# Designing a minibinder for ribonuclease VapC

The target is ribonuclease VapC from Actinomycetes.

Target sequence: MTALFIDSNIALYAVGGPHRHKAACRDILEAATAGTVTLHASVELIQEVLHHRLRIDDRETAVAAARWLTDLCTVHPFTEDVARQMLELVATMNIRGRDAVHAATALAAGFDQIVTVDPNLAVPGLTIYPSRDSLATHLTRRRPRRRSPPPTGPPMTDRLHHRRRH

Starting minibinder sequence: MREGYRALYELMKPHVRRQAARLRAARANGTPFSERSKEALERDKEFLKREAGYTDDELNSDDDRR

The predicted pose of the binder on its target:
């Protein structure tokens, strides 16, 4: 079963209002609810979703959304090693602190790809998936979600994704 | 159902239905199902029934009436 490490915007766009990435982000979460992929996330994703939803939802609904995502995803811890890697990334790359938590957590969990629409999450050892061009193509040519490929496999079928950096 | 929350409820419903089916299968086969997952399922069912107006049949719940 394909394991996908996601950043917080995947969840936020899937649950949120109209946005150009909403449909693709919903497809990813729907594949997880159908059991065709597994989702992995940092604790930071849970905190960001809760923070964002508390600003716009009643408290009970905001907590329910965050709890559901905690149960839907395999949530990886924010350890001292993750914090050290986060700081190294911020010191050497053009990346925000919260984004660096996602990247560092993904690396610590053994992922070489992160599912995101933010190219700044492409750091040493971690490529983004789908690439910005692939995501735009996917969004304009909507396809029913099917069994997702392994991160190293050819399909997200018929999609342009690469296991190697350019 | 609150319209502004429709996206959340629509994503939660199939997950709840799948977890309910998994619990039924585990009970039928005599296999374990984690306590954390049971608690999450009960919590999410109650939330969806209260806030989105889903029925036990829609959620595949074993809720009994008193």
């Amino acid at each position: 079963m394909t394991a996908l490490f996601i950043d917080s915007n995947i969840a936020l766009y899937a649950v949120g209002g109209p946005h150009r990435h909403k449909a693709a982000c919903r497809d990813i979460l729907e594949a997880a609810t159908a059991g065709t992929v597994t989702l992995h996330a940092s604790v930071e994703l849970i905190q960001e979703v809760l923070h964002h939803r508390l600003r716009i939802d009643d408290r009970e609904t905001a907590v329910a959304a965050a709890r559901w995502l905690t149960d839907l995803c395999t949530v990886h811890p924010f350890t001292e090693d993750v914090a050290r890697q986060m700081l190294e990334l911020v010191a050497t790359m053009n990346i925000r602190g919260r984004d660096a938590v996602h990247a560092a957590t993904a690396l610590a969990a053994g992922f070489d790809q992160i599912v995101t629409v933010d190219p700044n999450l492409a750091v040493p050892g971690l490529t983004i998936y789908p690439s910005r061009d692939s995501l735009a193509t996917h969004l304009t040519r909507r396809r029913p979600r099917r069994r997702s490929p392994p991160p190293t496999g050819p399909p997200m079928t018929d999609r342009l994704h690469h296991r190697r950096r350019h | 159902m609150r319209e502004g929350y429709r996206a959340l409820y629509e994503l939660m419903k199939p997950h709840v239905r799948r977890q309910a089916a998994r619990l039924r299968a585990a009970r039928a086969n005599g296999t374990p199902f984690s306590e954390r997952s049971k608690e999450a399922l009960e919590r999410d069912k109650e939330f969806l029934k209260r806030e989105a107006g889903y029925t036990d049949d829609e959620l595949n719940s074993d809720d009994d009436r008193r």

Every structure and binding outcome described here comes from computation, with no experimental measurement behind it.

## The binder's two helices

Phe47, in the binder's second helix, rests against the target's Thr61 and Ala64. How does F47T compare with the template, meaning the best design so far and, for now, the starting one? The mutation is predicted to be deleterious, and the mutant cannot be placed reliably on the target. Threonine is probably too small and polar to cover the patch as the ring does.

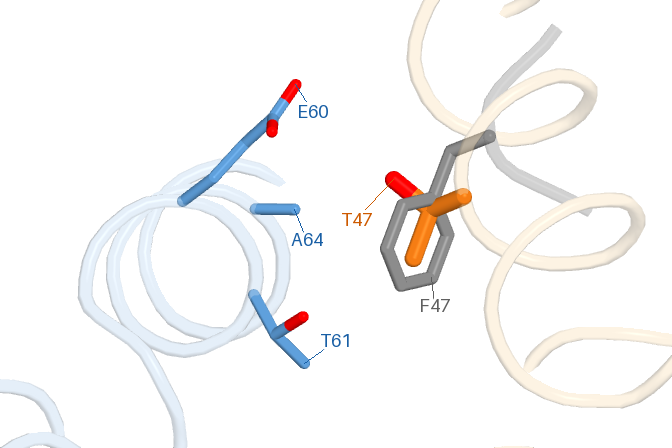
F47T beside the target's Glu60, Thr61 and Ala64, with the old side chain in gray, the new one in orange and target residues in blue. Only one of the repeated predictions is pictured each time, with dashes for its possible hydrogen bonds; the text counts only contacts that most of the models share.

In the first helix, Met12 lies against the target's Trp68. What happens with M12V? This mutation is predicted to be strongly deleterious, and no trustworthy binding pose emerges. Valine is hydrophobic too, but its short, branched side chain may lack the reach and flexibility to settle against the tryptophan.

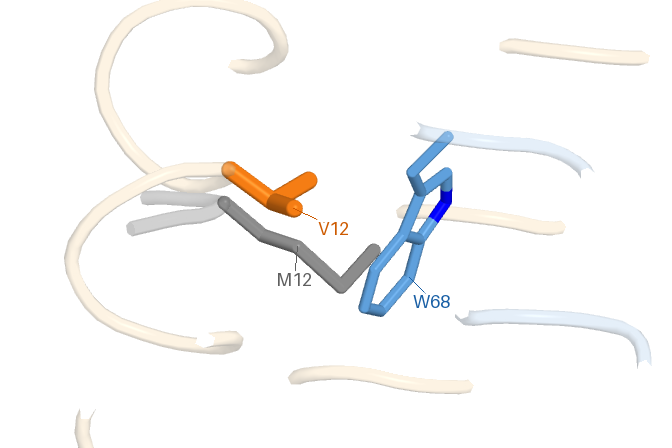
M12V next to the target's Trp68.

The binder's Arg18 touches the target's Ala34 and Gly35, while Arg50 forms a salt bridge with the target's Glu60. What does combining R18Q and R50H do? The pair is predicted to be neutral, so the template stays. Gln18 hydrogen-bonds to the backbone of Ala34, and His50 finds no lasting partner. Either the salt bridge matters little or the two changes offset each other.

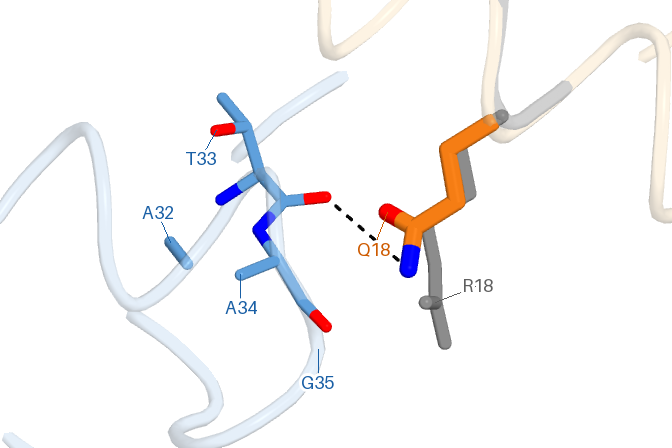
R18Q near the target's Thr33, Ala34 and Gly35.

Leu11 of the first helix nestles among the target's Ala14, Arg26, Leu29, Glu30 and Trp68. Does L11I make a difference? The swap is predicted to be neutral and is not kept. Ile11 loses touch with Ala14 but retains the other neighbors, suggesting that this site accepts some reshaping of a similarly sized hydrophobic group.

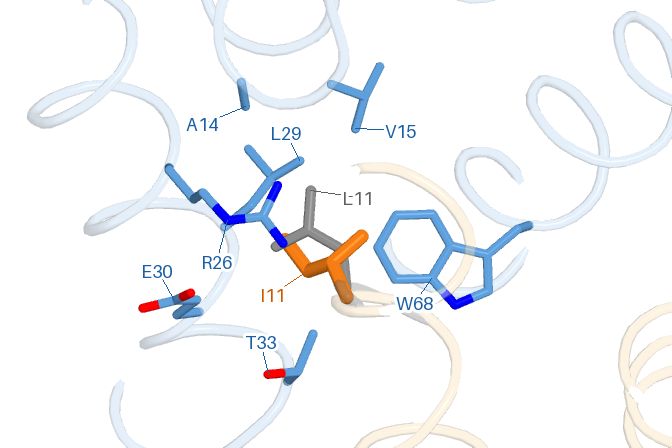
L11I among the target's Ala14, Arg26, Leu29, Glu30 and Trp68.

## The N-terminal loop and first helix

Tyr5, in the loop before the binder's first helix, leans on the target's Asp57 and Thr61. How does Y5N fare? It is predicted to be beneficial, and this mutant becomes the template. Asn5 hydrogen-bonds to the target's Arg53 and Asp57. An amide can both donate and accept hydrogen bonds, which may suit this charged patch better than a bulky ring. Contacts also shift around the binder's His15, Arg18 and Phe47, so the gain may not be purely local.

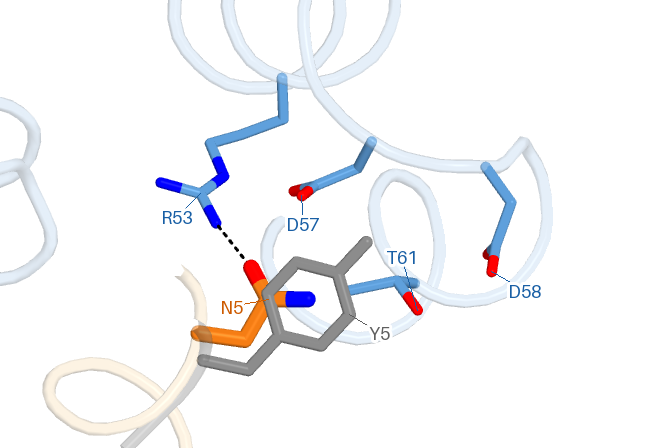
Y5N with the target's Arg53, Asp57, Asp58 and Thr61.

The binder's Leu8 contacts the target's Ala65 and Trp68, and Leu11 now touches the target's Val15 along with its earlier partners. What follows from L8K together with L11Y? The combination is predicted to be strongly deleterious, leaving no dependable model of the complex. Burying a lysine charge could be costly, and tyrosine could crowd its site, but this mutant cannot separate the two effects.

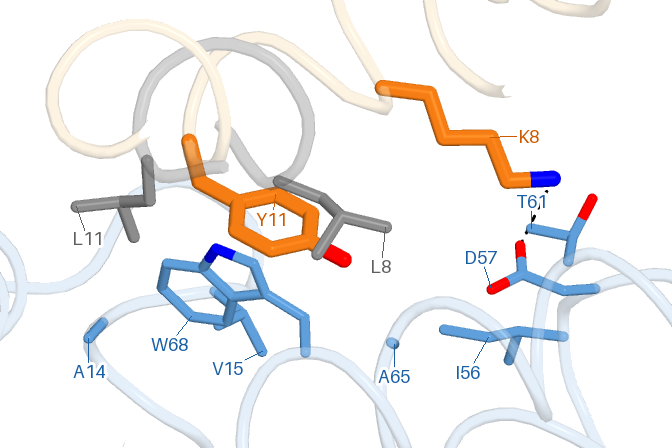
L8K and L11Y near the target's Ala14, Val15, Ala65 and Trp68.

## Around the target's Trp68 and Asp71

Asp44, in the second helix, sits close to another negative charge, the target's Asp71. What is the effect of D44H? The mutation is predicted to be beneficial and joins Y5N in the template. His44 hydrogen-bonds to Asp71 and lies against the target's Arg67 and Trp68. The likely explanation is that a repulsion gives way to a polar bond, with the ring adding some packing.

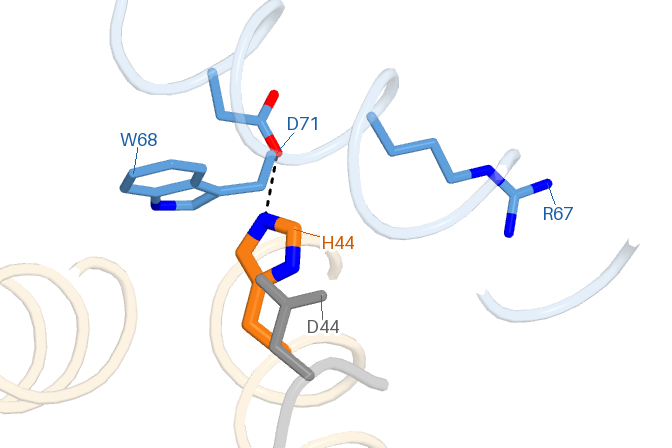
D44H facing the target's Arg67, Trp68 and Asp71.

His15 of the first helix touches the target's Thr33, Trp68 and Leu72, and also hydrogen-bonds to Trp68. How does the binder respond to H15V? The change is predicted to be strongly deleterious, and the mutant's position on the target becomes uncertain. Valine probably cannot span the surface that a flat ring covers.

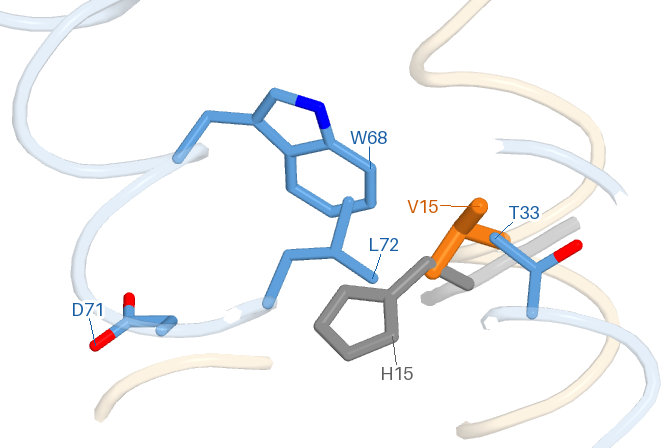
H15V with the target's Thr33, Trp68, Asp71 and Leu72.

Back at Met12, which still rests on the target's Trp68, what does M12L bring? It is predicted to be deleterious, though less so than valine. Leu12 keeps the contact with Trp68, but the hydrogen bonds from the binder's His15 to Trp68 and from Asn5 to the target's Arg53 disappear. A branched side chain may seat the helix a little differently than flexible methionine does.

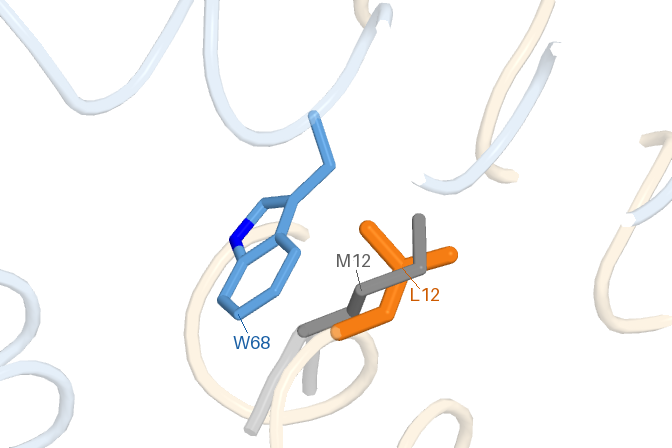
M12L against the target's Trp68.

The template still has His15 against the target's Thr33, Trp68 and Leu72. How about H15W? This mutation is predicted to be beneficial and is carried forward. Trp15 packs against Thr33, Trp68 and Asp71, giving up the Leu72 contact and the hydrogen bond. Taken with the valine mutant, this suggests that a broad aromatic surface matters more here than that bond.

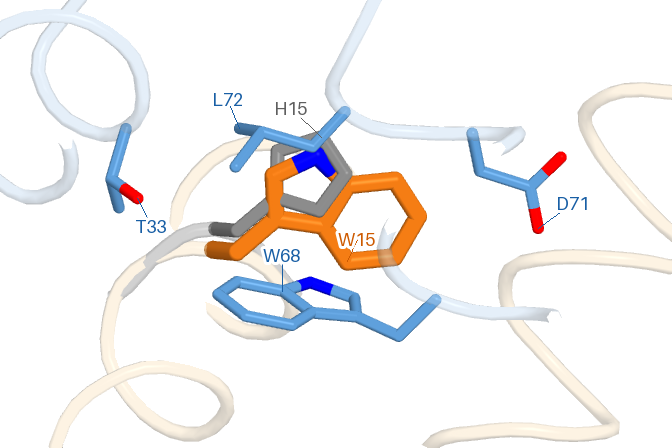
H15W beside the target's Thr33, Trp68, Asp71 and Leu72.

Ser37, in the second helix, has no persistent contact with the target. Does S37I change anything? It is predicted to be neutral, and the template is unchanged. Ile37 only grazes the target's Asp71, while the binder's Arg36 gains a salt bridge to that residue. These additions may be too peripheral to count for much.

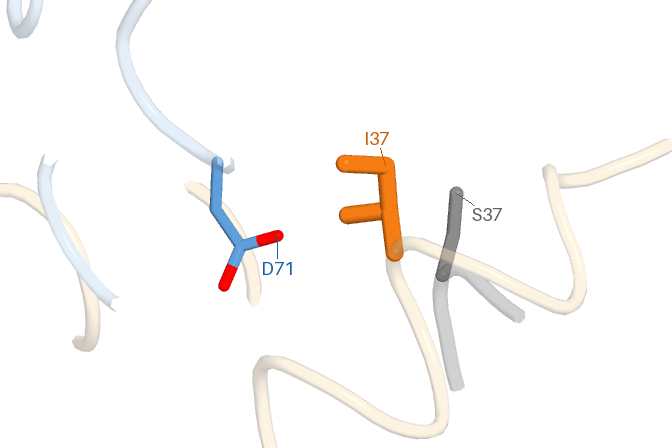
S37I near the target's Asp71.

## The hydrophobic contacts of both helices

The binder's Phe47 continues to cover the target's Thr61 and Ala64. What comes of F47L? The substitution is predicted to be deleterious. Leu47 reaches Ala64 but not Thr61, and the binder's Pro14 loses contact with the target's Thr33. Since both threonine and leucine fall short, the size and flat shape of phenylalanine appear to matter beyond hydrophobicity alone.

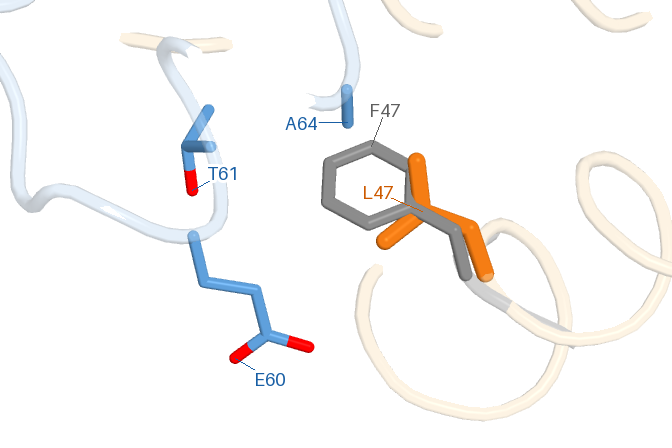
F47L with the target's Glu60, Thr61 and Ala64.

Leu11 sits among the target's Ala14, Arg26, Leu29, Glu30 and Trp68, while Ala40 of the second helix just brushes the target's Asp71. How do L11M and A40E fare together? They are predicted to be neutral, and neither is kept. Met11 trades Ala14 for the target's Val15, and Glu40 presses against Asp71 despite their like charges. Position 11 again seems tolerant, although opposing effects could be hidden in the pair.

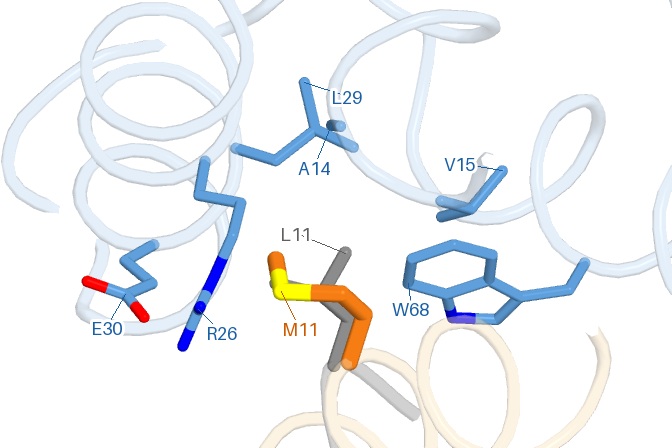
L11M among the target's Ala14, Val15, Arg26, Leu29, Glu30 and Trp68.

The binder's Leu8 lies by the target's Ala65, and Arg18 now both touches the target's Ala34 and hydrogen-bonds to its backbone. What if L8I is paired with R18E? This mutant is predicted to be strongly deleterious, with no credible docked arrangement. Isoleucine branches close to the backbone and may fit poorly, while glutamate cannot donate a hydrogen bond to a backbone carbonyl as arginine can. Either or both could be responsible.

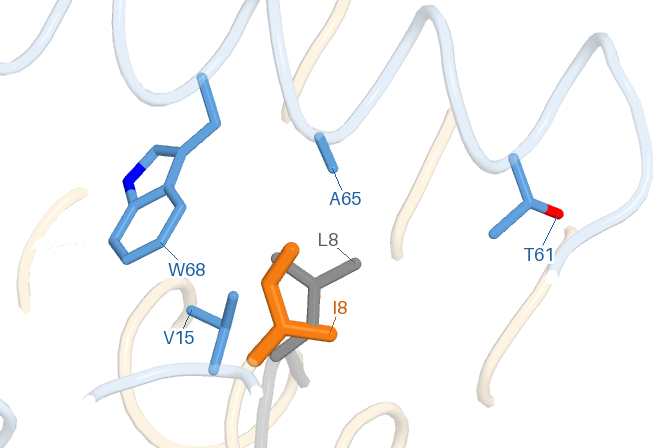
L8I near the target's Val15, Thr61, Ala65 and Trp68.

With the binder's Met12 still against the target's Trp68, where does M12F lead? The mutation is predicted to be strongly deleterious. Phe12 touches the target's Ala64 and Ala65 as well as Trp68, so the contacts alone do not explain the loss. Valine, leucine and phenylalanine all trail methionine, which hints that the space calls for a slender, flexible chain.

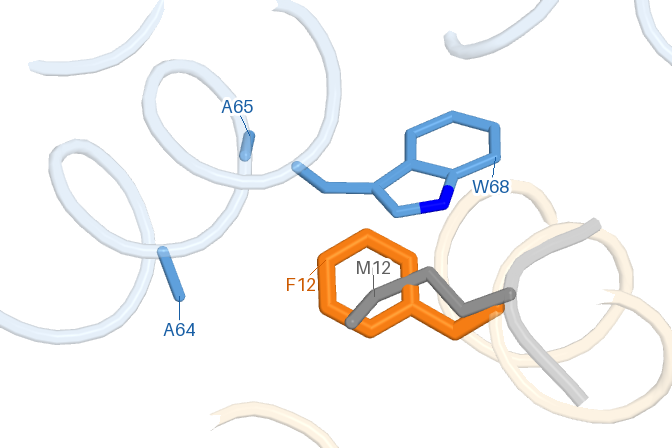
M12F beside the target's Ala64, Ala65 and Trp68.

## The margins of the interface

Gly4, in the binder's N-terminal loop, makes only glancing contact with the target's Arg53, and Ala7 touches the target's Val15 while hydrogen-bonding to Arg26 through the backbone. What do G4R and A7S do together? The pair is predicted to be beneficial, and both enter the template. Arg4 forms a salt bridge with the target's Asp57 and a hydrogen bond to the backbone of Ile56. Ser7 keeps alanine's contacts and adds a hydrogen bond to the target's Lys22. Both plausibly help by meeting nearby polar groups, but their shares are unknown.

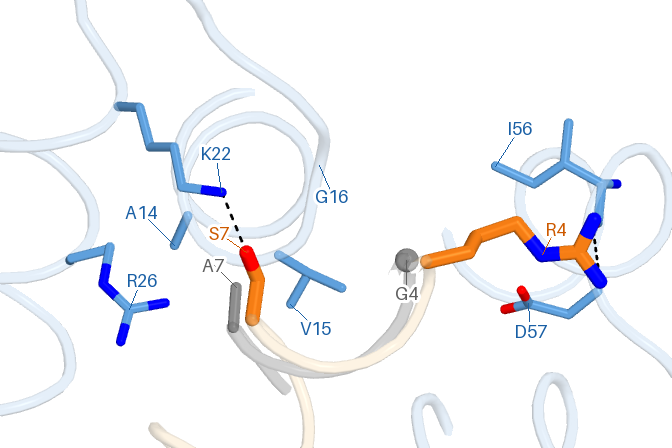
G4R and A7S with the target's Val15, Lys22, Arg26, Ile56 and Asp57.

Leu41, in the second helix, makes no regular contact with the target. Does L41I matter? It is predicted to be neutral and is not adopted. Ile41 also stays clear of the target, which probably explains why such a conservative swap has little effect.

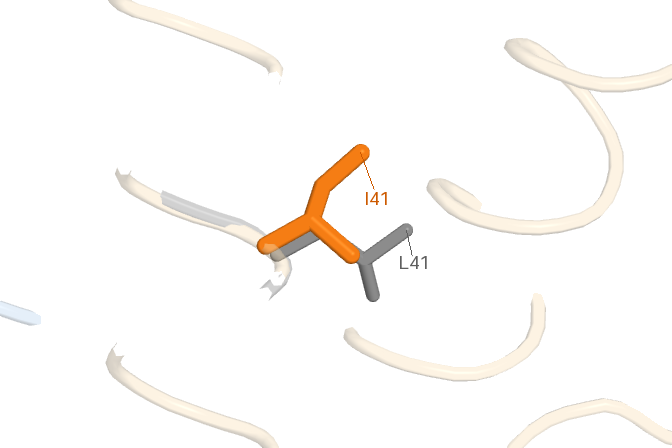
L41I, with no target residue close enough to be drawn.

## What this target wants from a binder

The best design overall carries G4R, Y5N, A7S, H15W and D44H. It is predicted to be far better than the starting design, and its interface is modelled with confidence.

Final minibinder sequence: MRERNRSLYELMKPWVRRQAARLRAARANGTPFSERSKEALERHKEFLKREAGYTDDELNSDDDRR

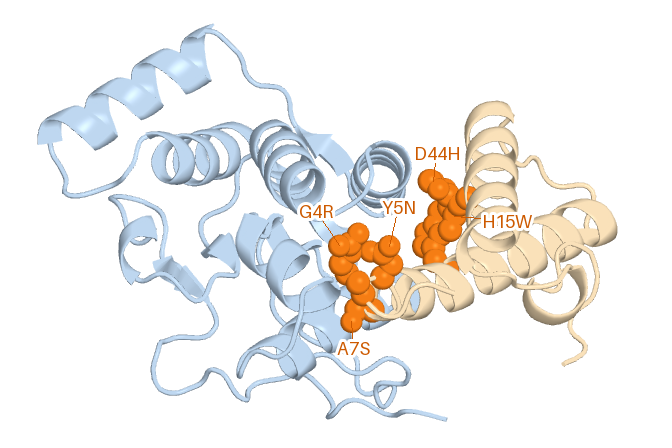
The final complex, with the target in pale blue, the binder in pale orange and side chains that differ from the start as orange spheres.

The predictions favor a hydrophobic center built around the target's Trp68. On the binder, that means flexible methionine at position 12, a large aromatic ring at 15 and a medium-sized hydrophobic residue at 11. Phenylalanine at 47 covers the target's Thr61 and Ala64. Leucine is the cautious choice at 8, although that position is only ever changed alongside another.

Around this center, the predictions favor polar side chains matched to their neighbors. Histidine at binder position 44 meets the target's Asp71, while arginine at 4 and serine at 7, supported only as a pair, meet its Asp57 and Lys22. Asparagine is preferred to tyrosine at 5, though its hydrogen bonds do not persist in the final model. The changes at 37 and 41 make little predicted difference.

The computed results argue against branched or aromatic replacements at binder position 12, valine at 15, smaller side chains at 47 and aspartate at 44. They also warn against pairing L8K with L11Y, or L8I with R18E. Extra contacts are no guarantee of better predicted binding, because this target appears to favor side chains whose shape and charge fit the particular site.